# Mutational analysis of a minibinder against an anti-sigma factor antagonist

The target was an anti-sigma factor antagonist from Acidobacteriota, possibly a single domain of the full protein. Its binding site was a mostly helical surface bearing both nonpolar and charged side chains.

Target sequence: MPLLADRKRVDKPEIDIVDTENGALVSLKGRVDIDSSPAVRDQLIALLHAPHPSTVSIDLSGVTHIDSSGVATLIEALKIARNCKTELRLQGLHDRLHRLFEATGILSLFNDGIRR

Starting design, a 93-residue minibinder: SAMEVIVDFLSDALEREFGEQARRDPASLRTAAGTERLRQRLLRKYVPRGLEELRRKGASGEMPEAEARRLLAELINIFFPHYLIQALRRMAQ

The binder met the site with two helices. Helix 1 lay against target Ile75, Lys79, Arg82 and Leu109, while helix 4 ran from target Thr104 past Val71, Ala72 and Glu76 to Pro38 and Arg41. Each candidate was made by mutating the running best and was compared with it. All structures and effects described here were predicted by a model, and none was tested experimentally.

1. With S11W installed, the design was predicted to be a far superior binder. Binder Ser11, on helix 1, had made a hydrogen bond to target Lys79, whereas Trp11 lay against both Glu76 and Lys79. A broad indole ring can cover the nonpolar stems of such charged residues, which probably explained the gain. Nearby, binder Asp8 replaced Asp12 as the salt-bridge partner of target Lys79. This candidate became the running best.

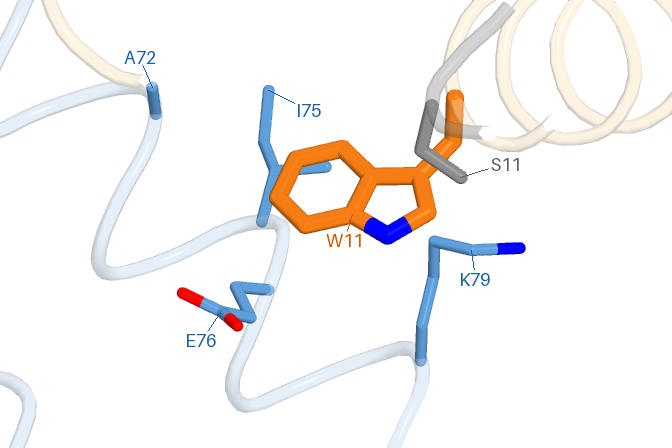
S11W is shown near target Ala72, Ile75, Glu76 and Lys79, with the old side chain in gray, the new one in orange and target residues in blue. Throughout, dashed lines are the polar contacts of just the one model drawn; the text goes by what most predictions agree on, which may be fewer bonds.

2. Here E4P+D8I+I85V sharply lowered predicted binding. Binder Glu4 had formed a salt bridge with target Arg82, Asp8 had paired with Lys79 and Arg82, and Ile85 had rested on target Pro38. The variant could not be placed reliably, so its contacts were unknown. Removing two acids opposite a basic patch and putting proline in a helix were both plausible causes, but neither was isolated.

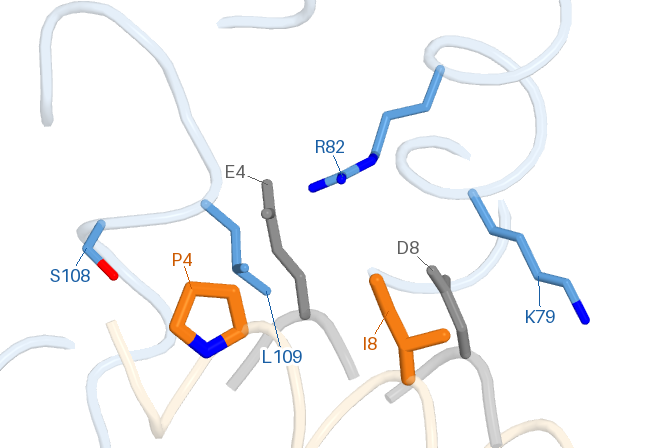
E4P and D8I are shown with target Lys79, Arg82, Ser108 and Leu109.

3. The M3I+Q21E+Y83F variant was predicted to bind more tightly than the running best. Binder Met3 had touched target Gly105, Ile106 and Leu109, and Ile3 kept the contacts with Gly105 and Leu109. Binder positions 21 and 83 had no lasting contact with the target before or after. The contacts did not explain the improvement, and all three mutations were carried forward.

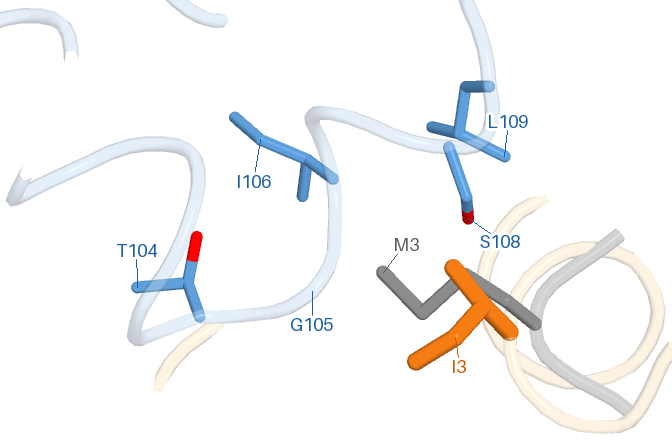
M3I is shown with target Thr104, Gly105, Ile106, Ser108 and Leu109.

4. Predicted affinity for the E4R+W11S+Q86L variant fell steeply. Binder Arg4 put a positive charge beside target Arg82, where Glu4 had made a salt bridge. Binder Ser11 offered only a hydrogen bond to target Lys79, in place of a ring spanning Ala72, Ile75, Glu76 and Lys79. Binder Leu86 touched target Pro38 and Arg41 but lacked the glutamine's hydrogen bond to Arg41. Each change could have contributed, and none was kept.

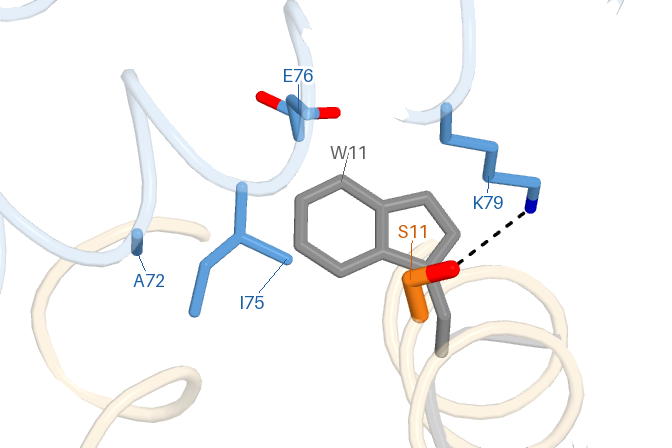
W11S is shown with target Ala72, Ile75, Glu76 and Lys79.

5. With I78Y+P81F+H82Q installed, the design was modelled as a far inferior binder. On helix 4, Ile78 had contacted target Ser68 and Val71, and Pro81 had grazed Ile34, Ser68 and Ser69. Binder His82 had rested on target Ala72 while hydrogen bonding to Glu76. No dependable arrangement of the new complex emerged. The added aromatic rings may have crowded this surface, or the histidine may have been missed. The running best was retained.

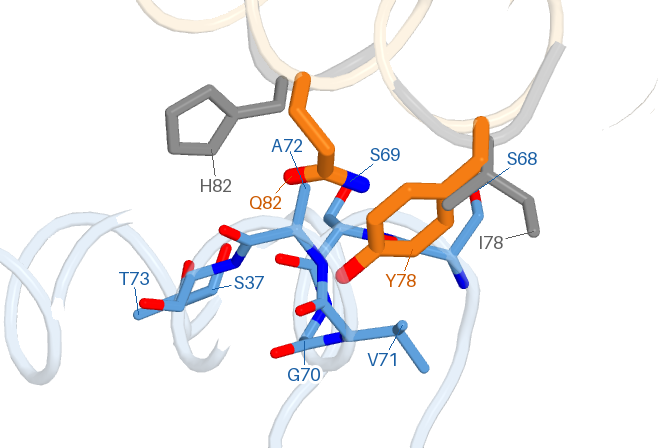
I78Y and H82Q are overlaid on the earlier design's pose, near target residues including Ser68, Ser69, Val71 and Ala72.

6. Here E74I+L75H+F79L raised predicted binding. Binder Glu74 and Leu75 had only brushed target Thr104 and Ile106, respectively. Ile74 now settled against Thr104, while His75 contacted Ile106 and made a hydrogen bond to the Thr104 backbone. Binder Leu79 gave up the phenylalanine's contact with target Ile75 and scarcely reached Ala72. The closer fit around target Thr104 may have outweighed that loss, although no mutation could be credited alone. The set was carried forward.

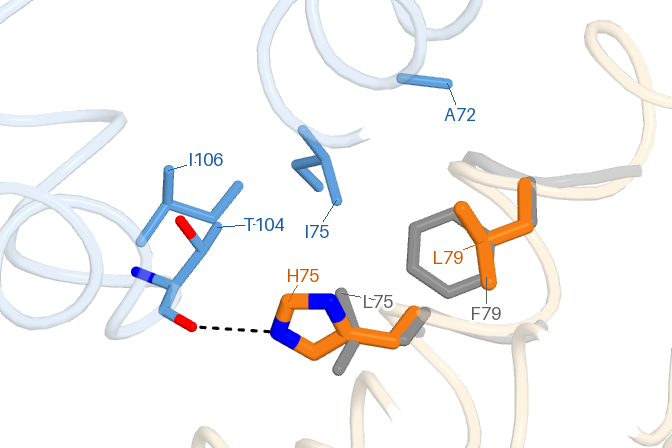
L75H and F79L are shown with target Ala72, Ile75, Thr104 and Ile106.

7. The F80M variant was expected to bind about as tightly as the running best. Although binder position 80 lay on helix 4, neither side chain engaged the target consistently, which fitted the neutral result. Phe80 was retained.

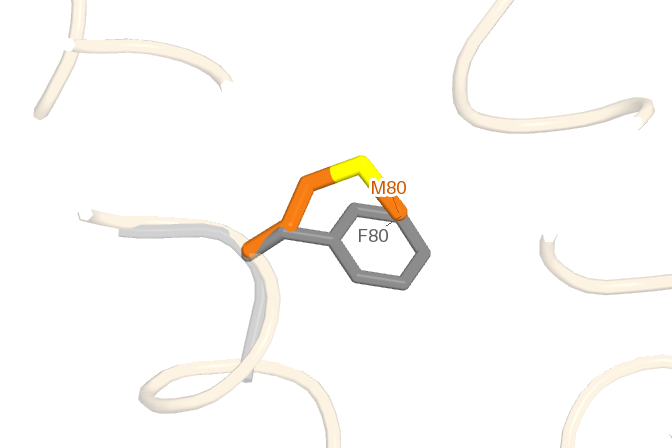
F80M is shown, with no target residue near enough to be drawn.

8. Predicted affinity for the D8E+W11E+Q86Y variant dropped greatly. Binder Glu8 kept the charge of Asp8 but lost its salt bridge to target Lys79. Binder Glu11 paired with that lysine instead, without the tryptophan's contacts to target Ile75 and Glu76. Binder Tyr86 still lay against target Arg41 but no longer hydrogen bonded to it. The new salt bridge apparently could not offset the combined losses, and the candidate was discarded.

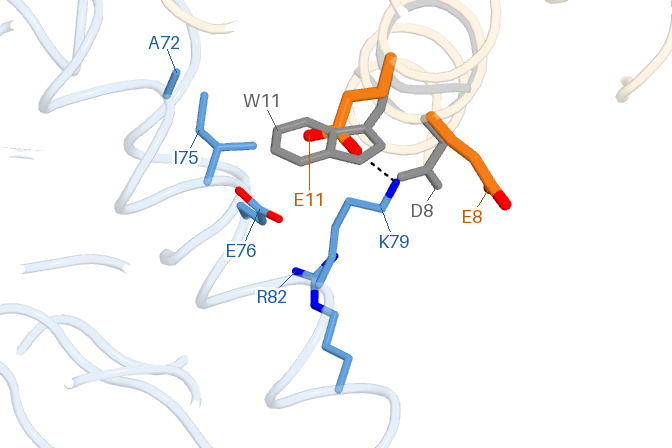
W11E and D8E are shown with target Ala72, Ile75, Glu76, Lys79 and Arg82.

9. With I3M+W11S+P64S installed, the design was computed to be a much poorer binder. Binder Met3 touched target Gly105 and Leu109 just as Ile3 had, and binder loop position 64 made no persistent target contact in either form. Binder Ser11 reached target Lys79 but not Ile75 or Glu76. Loss of the ring was the likeliest cause, though this candidate alone could not establish it. The running best was unchanged.

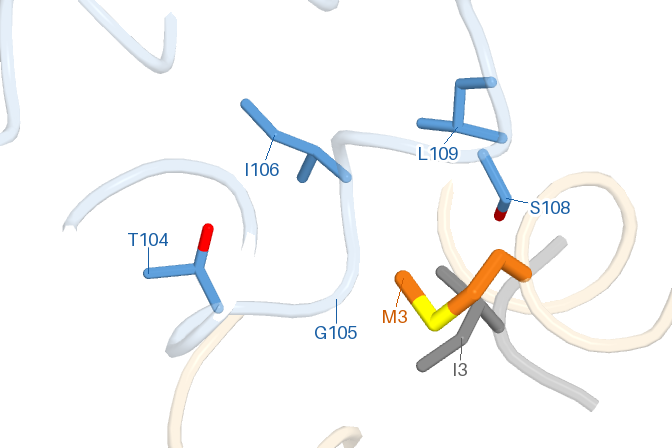
I3M is shown with target Thr104, Gly105, Ile106, Ser108 and Leu109.

10. Here N77D kept predicted binding steady. Asparagine and aspartate at this helix 4 position both only skimmed target Ser68, so the added charge probably had little to act on. The mutation was not adopted.

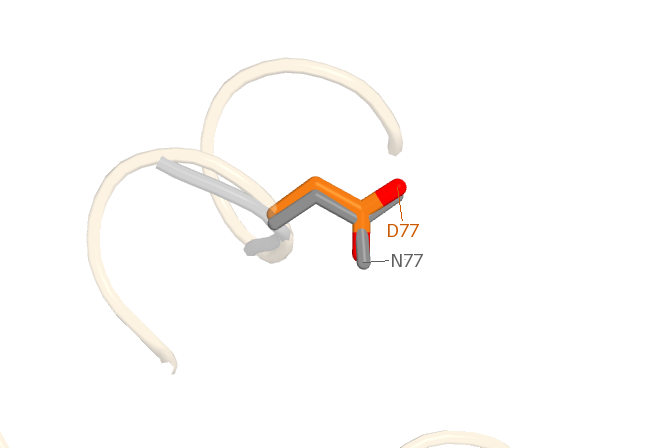
N77D is shown, with no target residue near enough to be drawn.

11. The E4I+I78L+H82L variant was predicted to bind far less tightly than the running best. Binder Ile4 touched target Arg82 and Leu109 but could not form the glutamate's salt bridge. Binder Leu78 kept the contact with target Val71 and added Ser68, while Leu82 stayed on target Ala72 without the hydrogen bond to Glu76. The bond from binder Gln86 to target Arg41 also disappeared. Nonpolar contact seemed a poor substitute for these polar pairings, and the set was rejected.

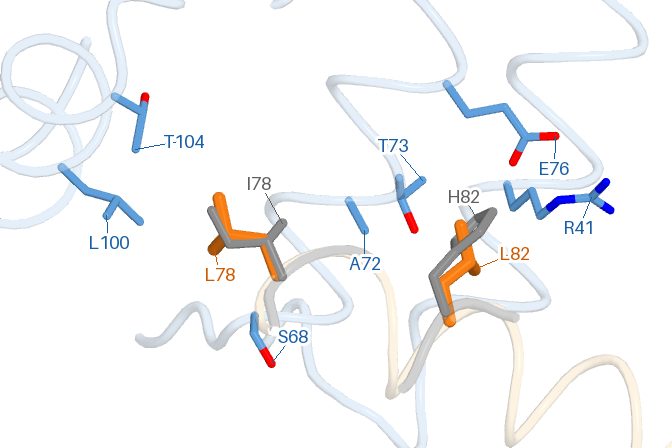
I78L and H82L are shown with target residues including Arg41, Ser68, Ala72 and Glu76.

12. Predicted affinity for the R89I variant stayed about the same. Binder Arg89, on helix 4, had lain on target Pro38 and formed a salt bridge with Asp42, but it also sat near the positive charge of target Arg41. Ile89 kept only the Pro38 contact. Removing an attraction and a repulsion together may have left little net change. Arg89 was retained.

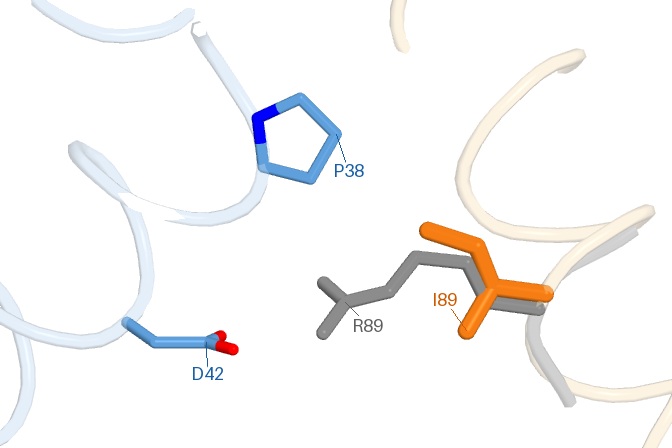
R89I is shown with target Pro38 and Asp42.

13. With I78F installed, the design was predicted to be an inferior binder. Binder Ile78 had rested on target Val71. Phe78 reached Ser68, Leu100 and Ile106 as well, and made a backbone hydrogen bond to Ser68, so the contacts alone did not account for the decline. The rigid ring may have fitted the space less comfortably than the compact isoleucine, which was kept.

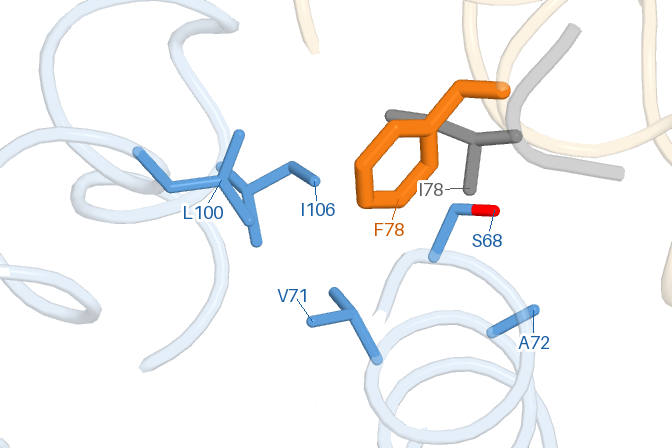
I78F is shown with target Ser68, Val71, Ala72, Leu100 and Ile106.

14. Here I74Y+Q86W+R89D greatly lowered modelled binding. Binder Tyr74 contacted target Thr104, as Ile74 had. Binder Trp86 and Asp89, however, made no stable contact with the target, whereas Gln86 had bonded to Arg41 and Arg89 had engaged Pro38 and Asp42. A weakened hold at this end of helix 4 was a plausible cause, though a cost from the tyrosine was not excluded. None of the mutations was kept.

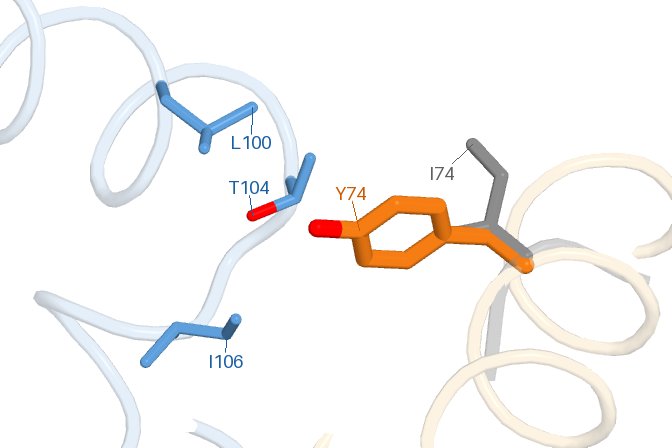
I74Y is shown with target Leu100, Thr104 and Ile106.

15. The W11S variant was predicted to bind far less tightly than the running best. Binder Ser11 touched only target Lys79, losing the contacts with Ile75 and Glu76, and the salt bridge to that lysine shifted from binder Asp8 to Asp12. This single mutation isolated the value of Trp11 and suggested that its removal could have sufficed for the declines in candidates 4 and 9. Trp11 stayed.

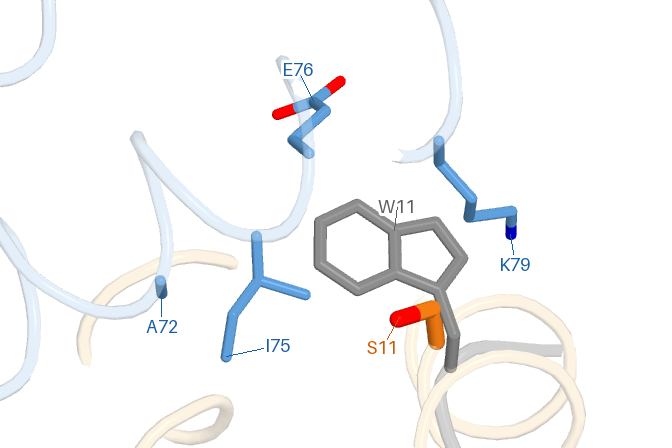
W11S is shown with target Ala72, Ile75, Glu76 and Lys79.

16. Predicted affinity for the W11K variant went down sharply. Binder Trp11 had covered target Ile75, Glu76 and Lys79, but the lysine variant could not be positioned with any certainty. A flexible chain probably could not replace the flat ring, and its positive charge may also have repelled target Lys79. The mutation was rejected.

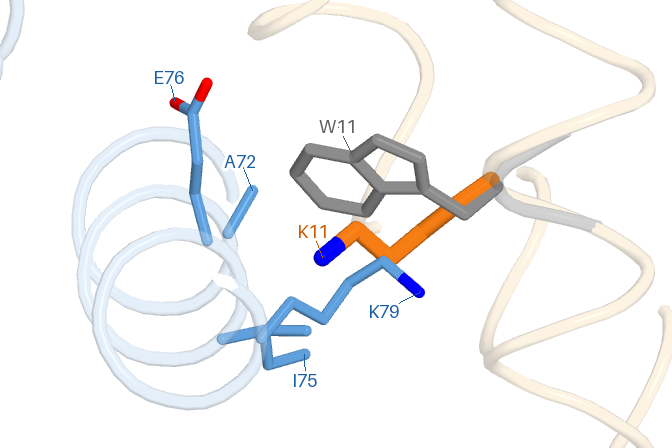
W11K is overlaid on the earlier design's pose, with target Ala72, Ile75, Glu76 and Lys79.

The best design overall was candidate 6, which carried M3I+S11W+Q21E+E74I+L75H+F79L+Y83F relative to the start. It was predicted to bind far better than the starting design, and its interface was modelled with confidence.

Final sequence: SAIEVIVDFLWDALEREFGEEARRDPASLRTAAGTERLRQRLLRKYVPRGLEELRRKGASGEMPEAEARRLLAIHINILFPHFLIQALRRMAQ

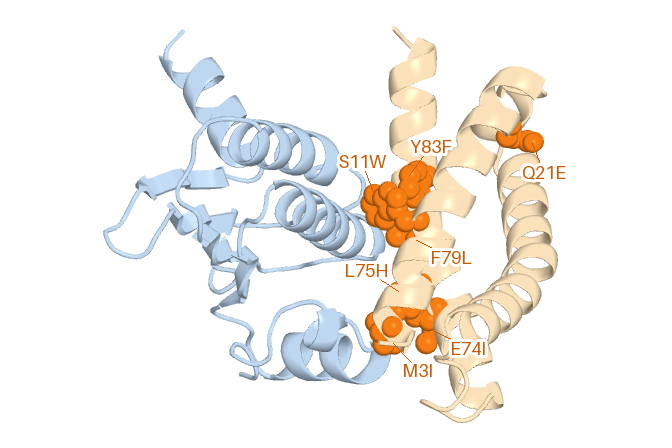
The whole final complex is shown with the target in pale blue, the binder in pale orange and the side chains that differ from the start as orange spheres.

The predictions most clearly favored tryptophan at binder position 11, lying across target Ile75, Glu76 and Lys79. Elsewhere on helix 1, the favored design paired acidic Glu4 and Asp8 with target Arg82 and Lys79, and set nonpolar Ile3 and Val7 against target Leu109. The acids were only changed alongside other residues, so their individual importance remained an inference.

On helix 4, the predictions favored compact, branched Ile78 against target Val71. The favored design also placed nonpolar Leu71 and Ile74 on target Thr104, and Ile85 on target Pro38. Hydrogen-bonding side chains completed the face: binder His75 to the target Thr104 backbone, His82 to target Glu76 and Gln86 to target Arg41, each supported only by combined mutations. Binder positions 77, 80 and 89 tolerated the single substitutions tried.

The predictions disfavored a small or charged residue at binder position 11 and an aromatic ring at position 78, even one that touched more of the target. They also went against every combination that removed the salt bridges of binder Glu4 or Asp8, or the hydrogen bonds of binder His82 or Gln86.